How does a small helical protein grip a surface where greasy side chains lie right beside charged ones? Leucine, isoleucine and methionine gain from being covered, whereas lysine, arginine and glutamate are costly to take out of water unless they find a partner. That was the problem posed by a site on an HTH arsR-type domain-containing protein from an unclassified Candidatus Omnitrophota organism.

The target sequence, possibly a single domain of that protein, was: MITEKTLDNILNSKSKIAIIRLFVSKTVDFKATGREVAKLTCFSAPAAHAALKELFNQGILKLDNIGKQHIYSLDNDNRITRKILKPMFKEEVSLKSELKDG

The starting design was a 65-residue minibinder: SELEEFIREVVEANLNDEINEVLRSGDPRAILRALIDFALEEDDEEKEKKLYRYLIRLIYIIYPR

Predicted starting complex, target first:
Amino acid sequence: MITEKTLDNILNSKSKIAIIRLFVSKTVDFKATGREVAKLTCFSAPAAHAALKELFNQGILKLDNIGKQHIYSLDNDNRITRKILKPMFKEEVSLKSELKDG
Amino acid sequence: SELEEFIREVVEANLNDEINEVLRSGDPRAILRALIDFALEEDDEEKEKKLYRYLIRLIYIIYPR
């Protein structure tokens, strides 16, 4: 078990899960500031900023400093993102659709 | 409880002995870790789809909306 970080430490809070869901639901070009993320996920700015920092440190998000802005984006080449996060939340959408139709 | 029902269902799916031992521990974070690690190594698309659905259900048990 030699992973870059334990995966249970990525999916370990409501805010981190909501942020991951947000980013994987968008196009690969999606970028957002911490303020925009807080608005889109309905978490407080401090909660969103803390979760974004953790996800960046864990290699899930990338951070670009453009001018005075801190712009986050999903690292689409990350193996955990490709193998787990993207397909898992894709199944979440499918499951919700099946329950609604059933 | 929802967690006990989930554990029983996944044990019955009999993924492997190591997973079943973690499931019987009742520790939801340990179970989450074990299922993710198993999903990372799985190549069969139908098995992966089941694993992703288990992960989703477990996340909702640990972190309800």
């Amino acid at each position: 078990m030699i992973t870059e970080k334990t995966l249970d430490n990525i999916l370990n809070s409501k805010s981190k899960i909501a942020i991951i869901r947000l980013f994987v639901s968008k196009t690969v070009d999606f970028k957002a500031t911490g303020r925009e993320v807080a608005k889109l996920t309905c978490f407080s700015a401090p909660a969103a900023h803390a979760a974004l920092k953790e996800l960046f440190n864990q290699g899930i998000l990338k951070l670009d400093n453009i001018g005075k802005q801190h712009i986050y984006s999903l690292d689409n080449d990350n193996r955990i993102t490709r193998k787990i996060l993207k397909p898992m939340f894709k199944e979440e959408v499918s499951l919700k659709s099946e329950l609604k139709d059933g | 409880s929802e967690l006990e029902e989930f554990i029983r269902e996944v044990v019955e799916a009999n993924l492997n002995d190591e997973i079943n031992e973690v499931l019987r521990s009742g520790d939801p974070r340990a179970i989450l870790r074990a299922l993710i690690d198993f999903a990372l190594e799985e190549d069969d698309e139908e098995k992966e789809k089941k694993l992703y659905r288990y992960l989703i259900r477990l996340i909702y048990i640990i972190y309800p909306r």

Every structure and effect on binding here came from computer prediction, so each is a plausible guess rather than a measurement.

The binder's third helix lay against target Leu7 and Asp8, its fourth ran along the target helix bearing Lys83, Met88 and Glu91, and its tail reached the loop around target Asn12. Each mutant carried replacements in the binder and was compared with the parent, meaning the best design up to that point.

The first mutant, L32Y+Y63N, was predicted to be very harmful. Binder Leu32 had only grazed target Leu11, and tyrosine there reached Leu7, Asp8 and Leu11. In the tail, however, Tyr63 had covered target Leu11, Asn12, Ser13 and Ile17 and hydrogen-bonded to the Asn12 backbone, while the smaller asparagine hardly reached them. Losing the ring was the likelier cause, although neither replacement was tried alone.

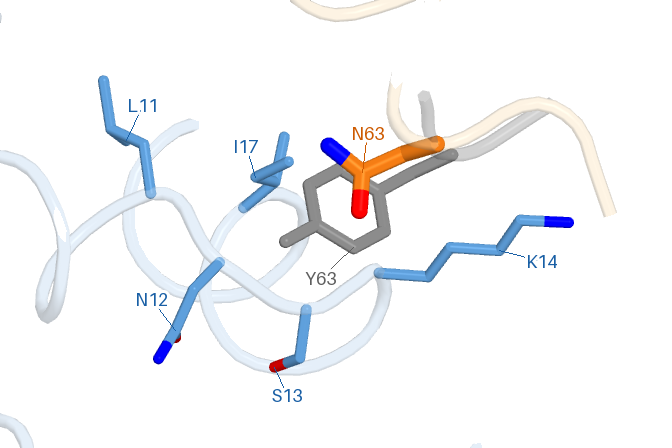
Y63N beside target Leu11, Asn12, Ser13, Lys14 and Ile17, with the old side chain gray, the new one orange and target residues blue. The close-ups each come from a single predicted structure, whose polar contacts are dashed; the text follows the consensus of the predictions, so the two can differ.

With R53F+I56R, predicted affinity fell steeply. In the fourth helix, Arg53 had formed salt bridges with target Glu91 and Glu98, and Ile56 had rested on Met88, Glu91 and Glu92. The mutant had no reliable bound arrangement to inspect, but it plausibly suffered from removing a charge that the acids complemented and adding one beside a methionine.

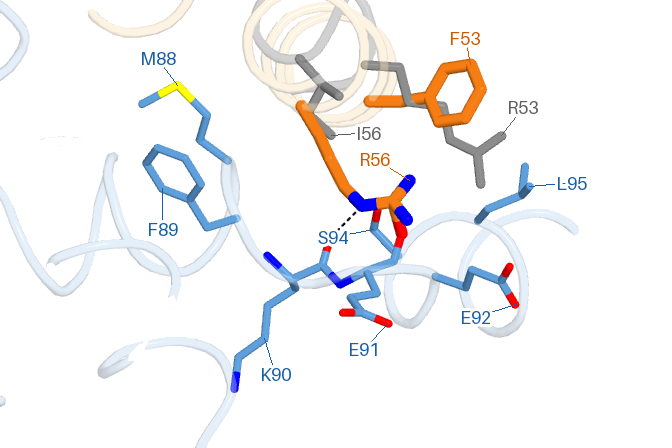
I56R and R53F near target Met88, Glu91, Glu92 and Leu95.

L40D+I56L was also expected to be a far weaker binder, and its placement on the target was uncertain. Binder Leu40 had nestled against target Leu7, Lys83 and Ile84. Burying aspartate there would probably cost more than the nearby lysine could repay, though the change of branching at position 56 may have contributed.

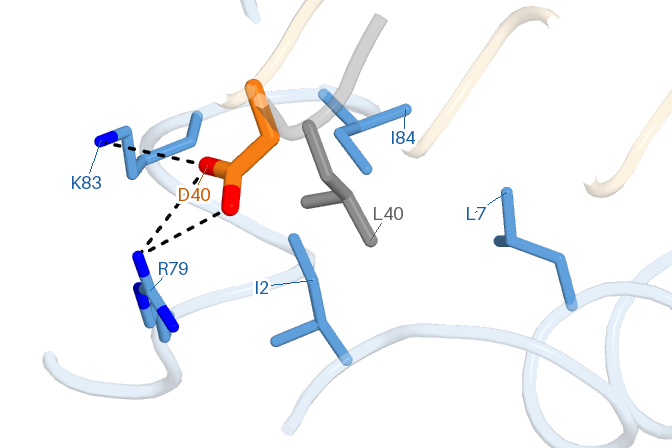
L40D among target Leu7, Arg79, Lys83 and Ile84.

K49Y+R53Y was predicted to destabilize the complex severely. Binder Lys49 had lain against target Glu91, next to the Arg53 salt bridges. No convincing complex emerged, perhaps because two neutral rings could not replace two positive charges facing an acidic patch.

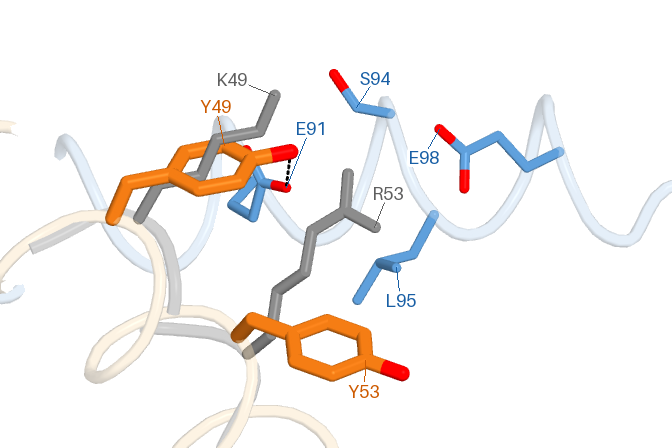
R53Y and K49Y near target Glu91, Ser94, Leu95 and Glu98.

For R29Y+L40K, predicted affinity was much lower, again without a dependable docking position. The mutant gave up the salt bridge from binder Arg29 to target Asp8 and put lysine where Leu40 had sat, near the like charges of target Arg79 and Lys83. Either could have mattered.

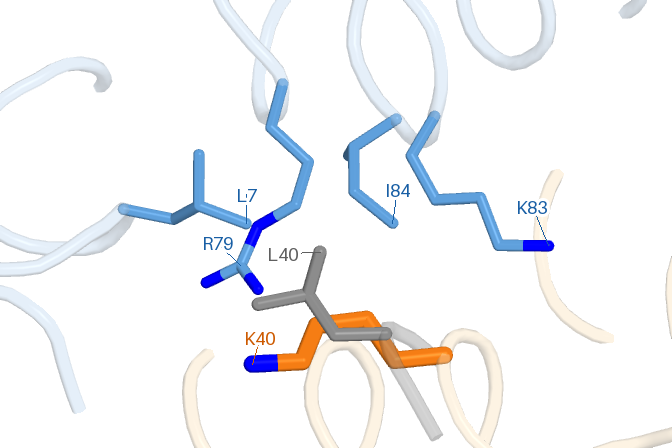
L40K beside target Leu7, Arg79, Lys83 and Ile84.

The single replacement R65Q was predicted to be helpful. The binder's terminal arginine had sat close to target Arg21 and Lys96, positive against positive. Neutral glutamine merely brushed target Lys14, so the gain probably came from relieving repulsion. This mutant became the parent.

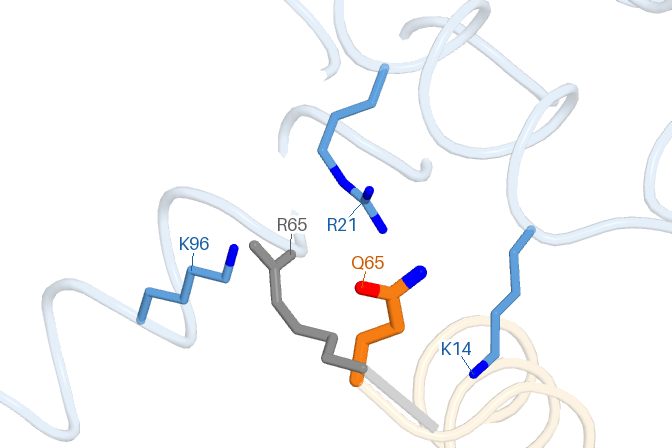
R65Q with target Lys14, Arg21 and Lys96.

Predicted affinity dropped sharply with L40F+E48F. Phenylalanine at 40 still lay on target Lys83 and Ile84 and reached Arg79 and Ile80, but the backbone hydrogen bond to Arg79 was gone. At 48, a salt bridge to target Lys83 became a glancing contact, although binder Asp43 took up that lysine. The rings may have fitted poorly, but the contacts did not fully explain so large a loss.

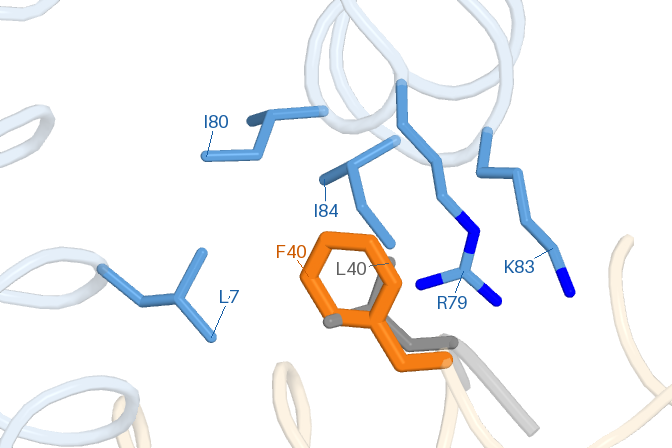
L40F against target Leu7, Arg79, Ile80, Lys83 and Ile84.

R33K was predicted to be harmless, with no clear benefit. Arginine and lysine both leaned on target Asp8 from the third helix, keeping a positive charge near the acid. The parent stayed.

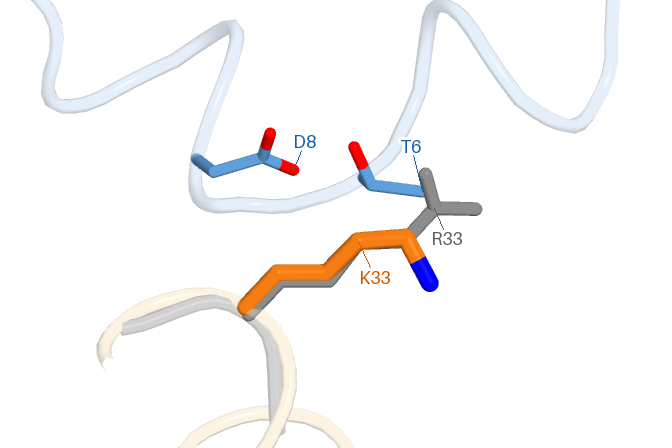
R33K near target Thr6 and Asp8.

I36Y left predicted affinity about where it was. Binder Ile36 had touched target Leu7, and tyrosine added Ile84. Elsewhere, binder Leu55 gained target Leu7, Ile59 traded target Met88 for Leu11, and Tyr63 lost a hydrogen bond to the Leu11 backbone. The ring seemed to reshuffle the packing without net profit, and it was not kept.

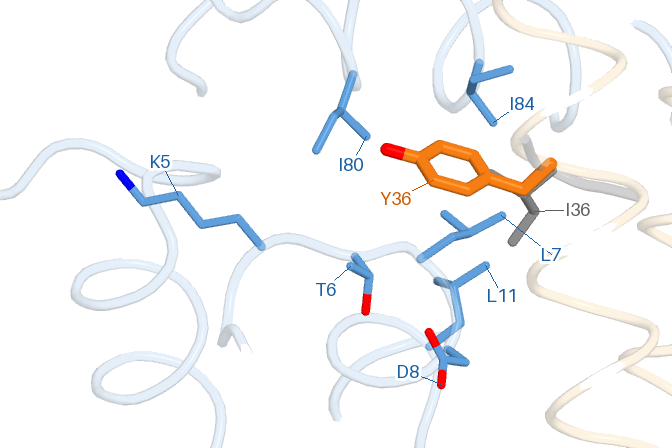
I36Y among target Leu7, Asp8, Leu11, Ile80 and Ile84.

R33Y+I56R was expected to bind far more weakly and yielded no trustworthy complex. It removed the positive charge beside target Asp8 and again replaced the isoleucine on target Met88. Both mutants containing I56R had now lost their footing, which cast suspicion on arginine there without isolating it.

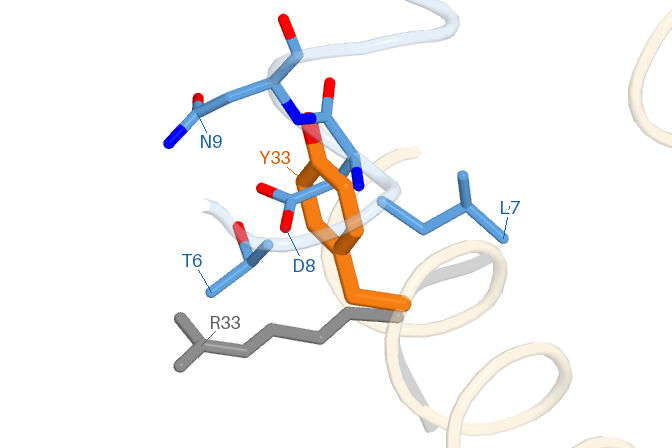
R33Y, laid onto the parent's pose, near target Thr6, Leu7, Asp8 and Asn9.

Predicted affinity rose with I36M+A39T. Methionine kept the contact with target Leu7 and extended to Leu11 and Ile84, while threonine, like the alanine before it, only skimmed Lys83 and Ile84. Binder Arg53 settled against target Glu91, and Tyr52 left Ile84. A flexible, nonpolar chain spanning the hydrophobic patch was the likelier source of the gain, but both replacements went forward together into the new parent.

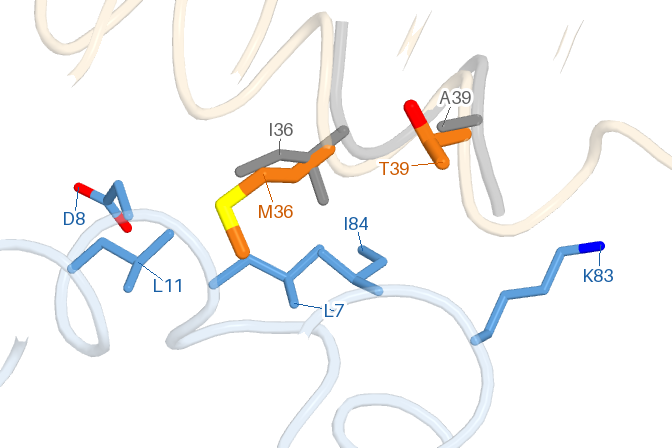
I36M and A39T with target Leu7, Asp8, Leu11, Lys83 and Ile84.

E48L+L55M was predicted to stabilize the complex further. Leucine at 48 exchanged the salt bridge for packing against target Lys83, whose long hydrocarbon stem can suit a nonpolar neighbor. Methionine at 55 kept target Met88 and added Ile84. Binder Arg33 gained target Leu7 and a hydrogen bond to the Glu4 backbone, and Met36 reached Ile10, while Arg29 let go of Asp8 and Asn9, and Ile56 of Glu91. Broader nonpolar coverage may have outweighed those losses, and this pair joined the parent.

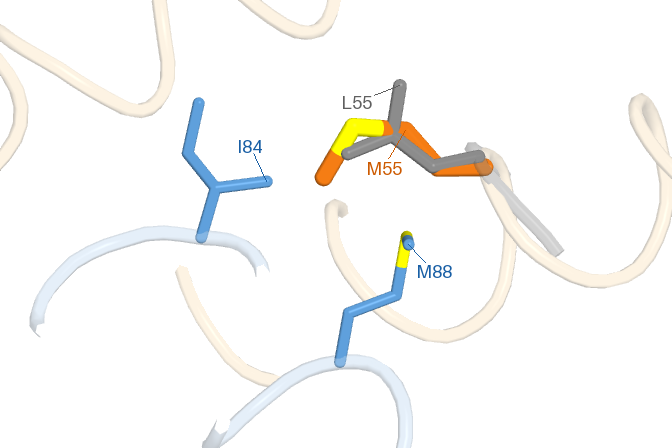
L55M against target Ile84 and Met88.

D37E+E41H made little difference to predicted affinity and was set aside. The longer acid at 37 reached target Leu7 but approached the like charge of Glu4, and histidine at 41 surrendered a salt bridge to target Arg79. Binder Arg33 lost its bond to Glu4, and Met36 its touch on Ile10. These peripheral contacts appeared negotiable.

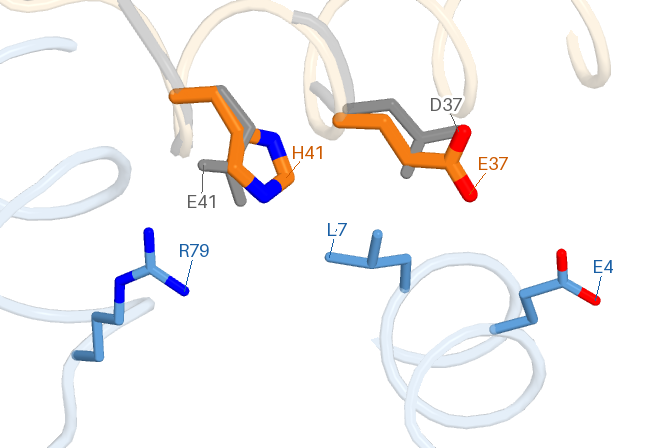
D37E and E41H near target Glu4, Leu7 and Arg79.

Predicted affinity was lower for L32V+R33Q. Valine lost the faint contact that binder Leu32 had made with target Leu11. Glutamine retained target Leu7 and hydrogen-bonded to the Asp8 backbone, but lacked arginine's salt bridge to Asp8 and its hold on Glu4. Binder Met36 again left Ile10. The blame could not be assigned to either replacement.

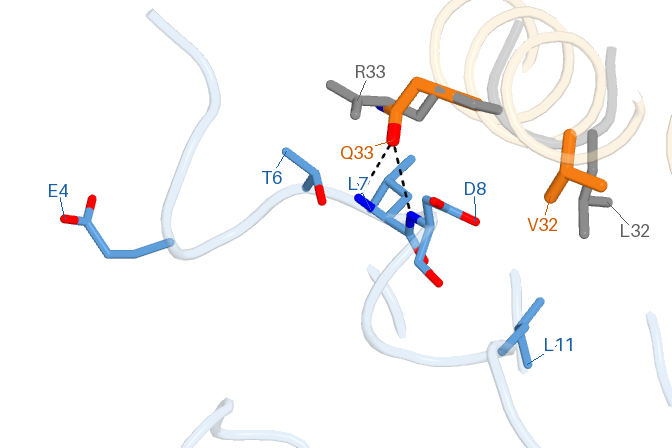
R33Q and L32V beside target Glu4, Leu7, Asp8 and Leu11.

I19L+R33T was predicted to be essentially neutral, leaving the parent in place. Position 19, in the second helix, had no lasting contact with the target either way. Threonine at 33 touched target Leu7 and hydrogen-bonded to Asp8. Binder Leu32 and Tyr63 both gained contact with target Leu11, while Met36 lost Ile10. A positive charge at 33 thus seemed dispensable in this setting.

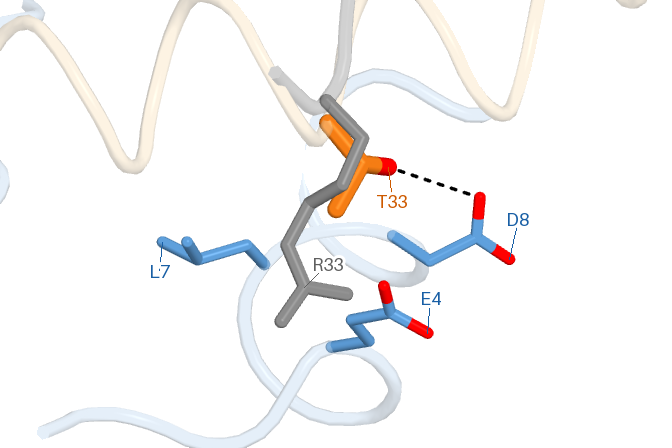
R33T with target Glu4, Leu7 and Asp8.

Y52Q+Y63S was expected to be a weaker binder. Glutamine at 52 still lay on target Pro87, Met88 and Glu91 but lacked tyrosine's hydrogen bond to the Lys83 backbone. Serine at 63 lost the bond to the target Asn12 backbone and scarcely reached Lys14 and Ile17. Binder residues 33, 36 and 48 also shed contacts. Each tyrosine had combined a broad face with a backbone hydrogen bond, which probably explained the loss.

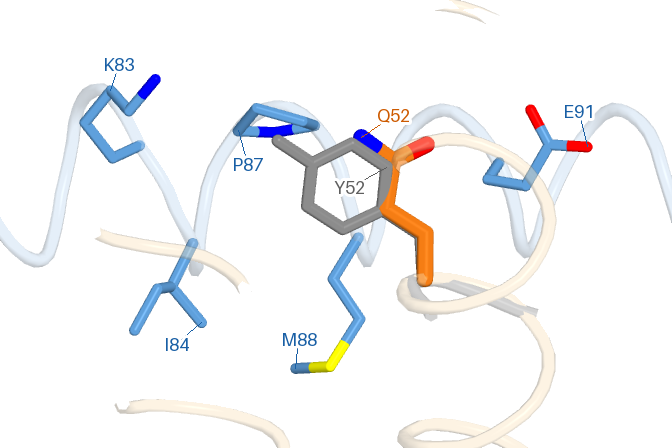
Y52Q near target Lys83, Ile84, Pro87, Met88 and Glu91.

With E42V+M55T, predicted affinity hardly moved, so the parent stood. Valine in the binder's loop preserved the hydrogen bond to target Lys83, which came from the backbone. Threonine at 55 kept target Met88 but lost Ile84. Binder Thr39 and Tyr63 gained hydrogen bonds, perhaps offsetting contacts lost by Met36, Leu40 and Glu41.

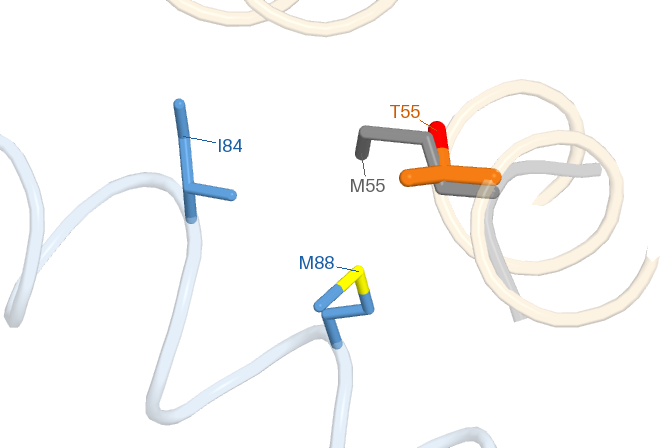
M55T beside target Ile84 and Met88.

The best design overall therefore carried I36M+A39T+E48L+L55M+R65Q. It was expected to be a far stronger binder than the start, and its interface was modelled with confidence.

Its sequence was: SELEEFIREVVEANLNDEINEVLRSGDPRAILRALMDFTLEEDDEEKLKKLYRYMIRLIYIIYPQ

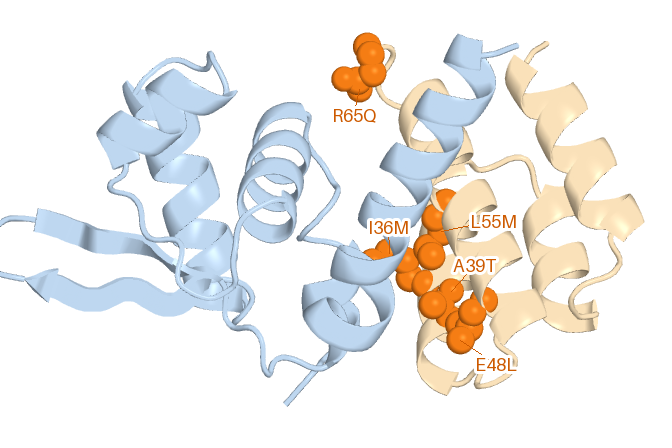
The final complex, with the target pale blue, the binder pale orange and the side chains that differ from the start as orange spheres.

So what did this target want? The predictions favored a nonpolar center, with binder Met36, Leu40, Met55, Ile56 and Ile59 covering target Leu7, Leu11, Ile84 and Met88, and Leu48 lying along Lys83. They favored keeping tyrosines at binder positions 52 and 63, each bonded to target backbone, and positive side chains at 49 and 53, facing the acidic patch of target Glu91 and Glu98. Position 33 accepted arginine, lysine or threonine beside target Asp8. The designs to avoid were those with a charge at 40 or 56, a ring at 40 or 53, or a small residue at 63, although all of that evidence came from paired replacements. The cleanest lesson came from the tail, where the predictions favored neutral glutamine over a positive side chain near target Arg21 and Lys96.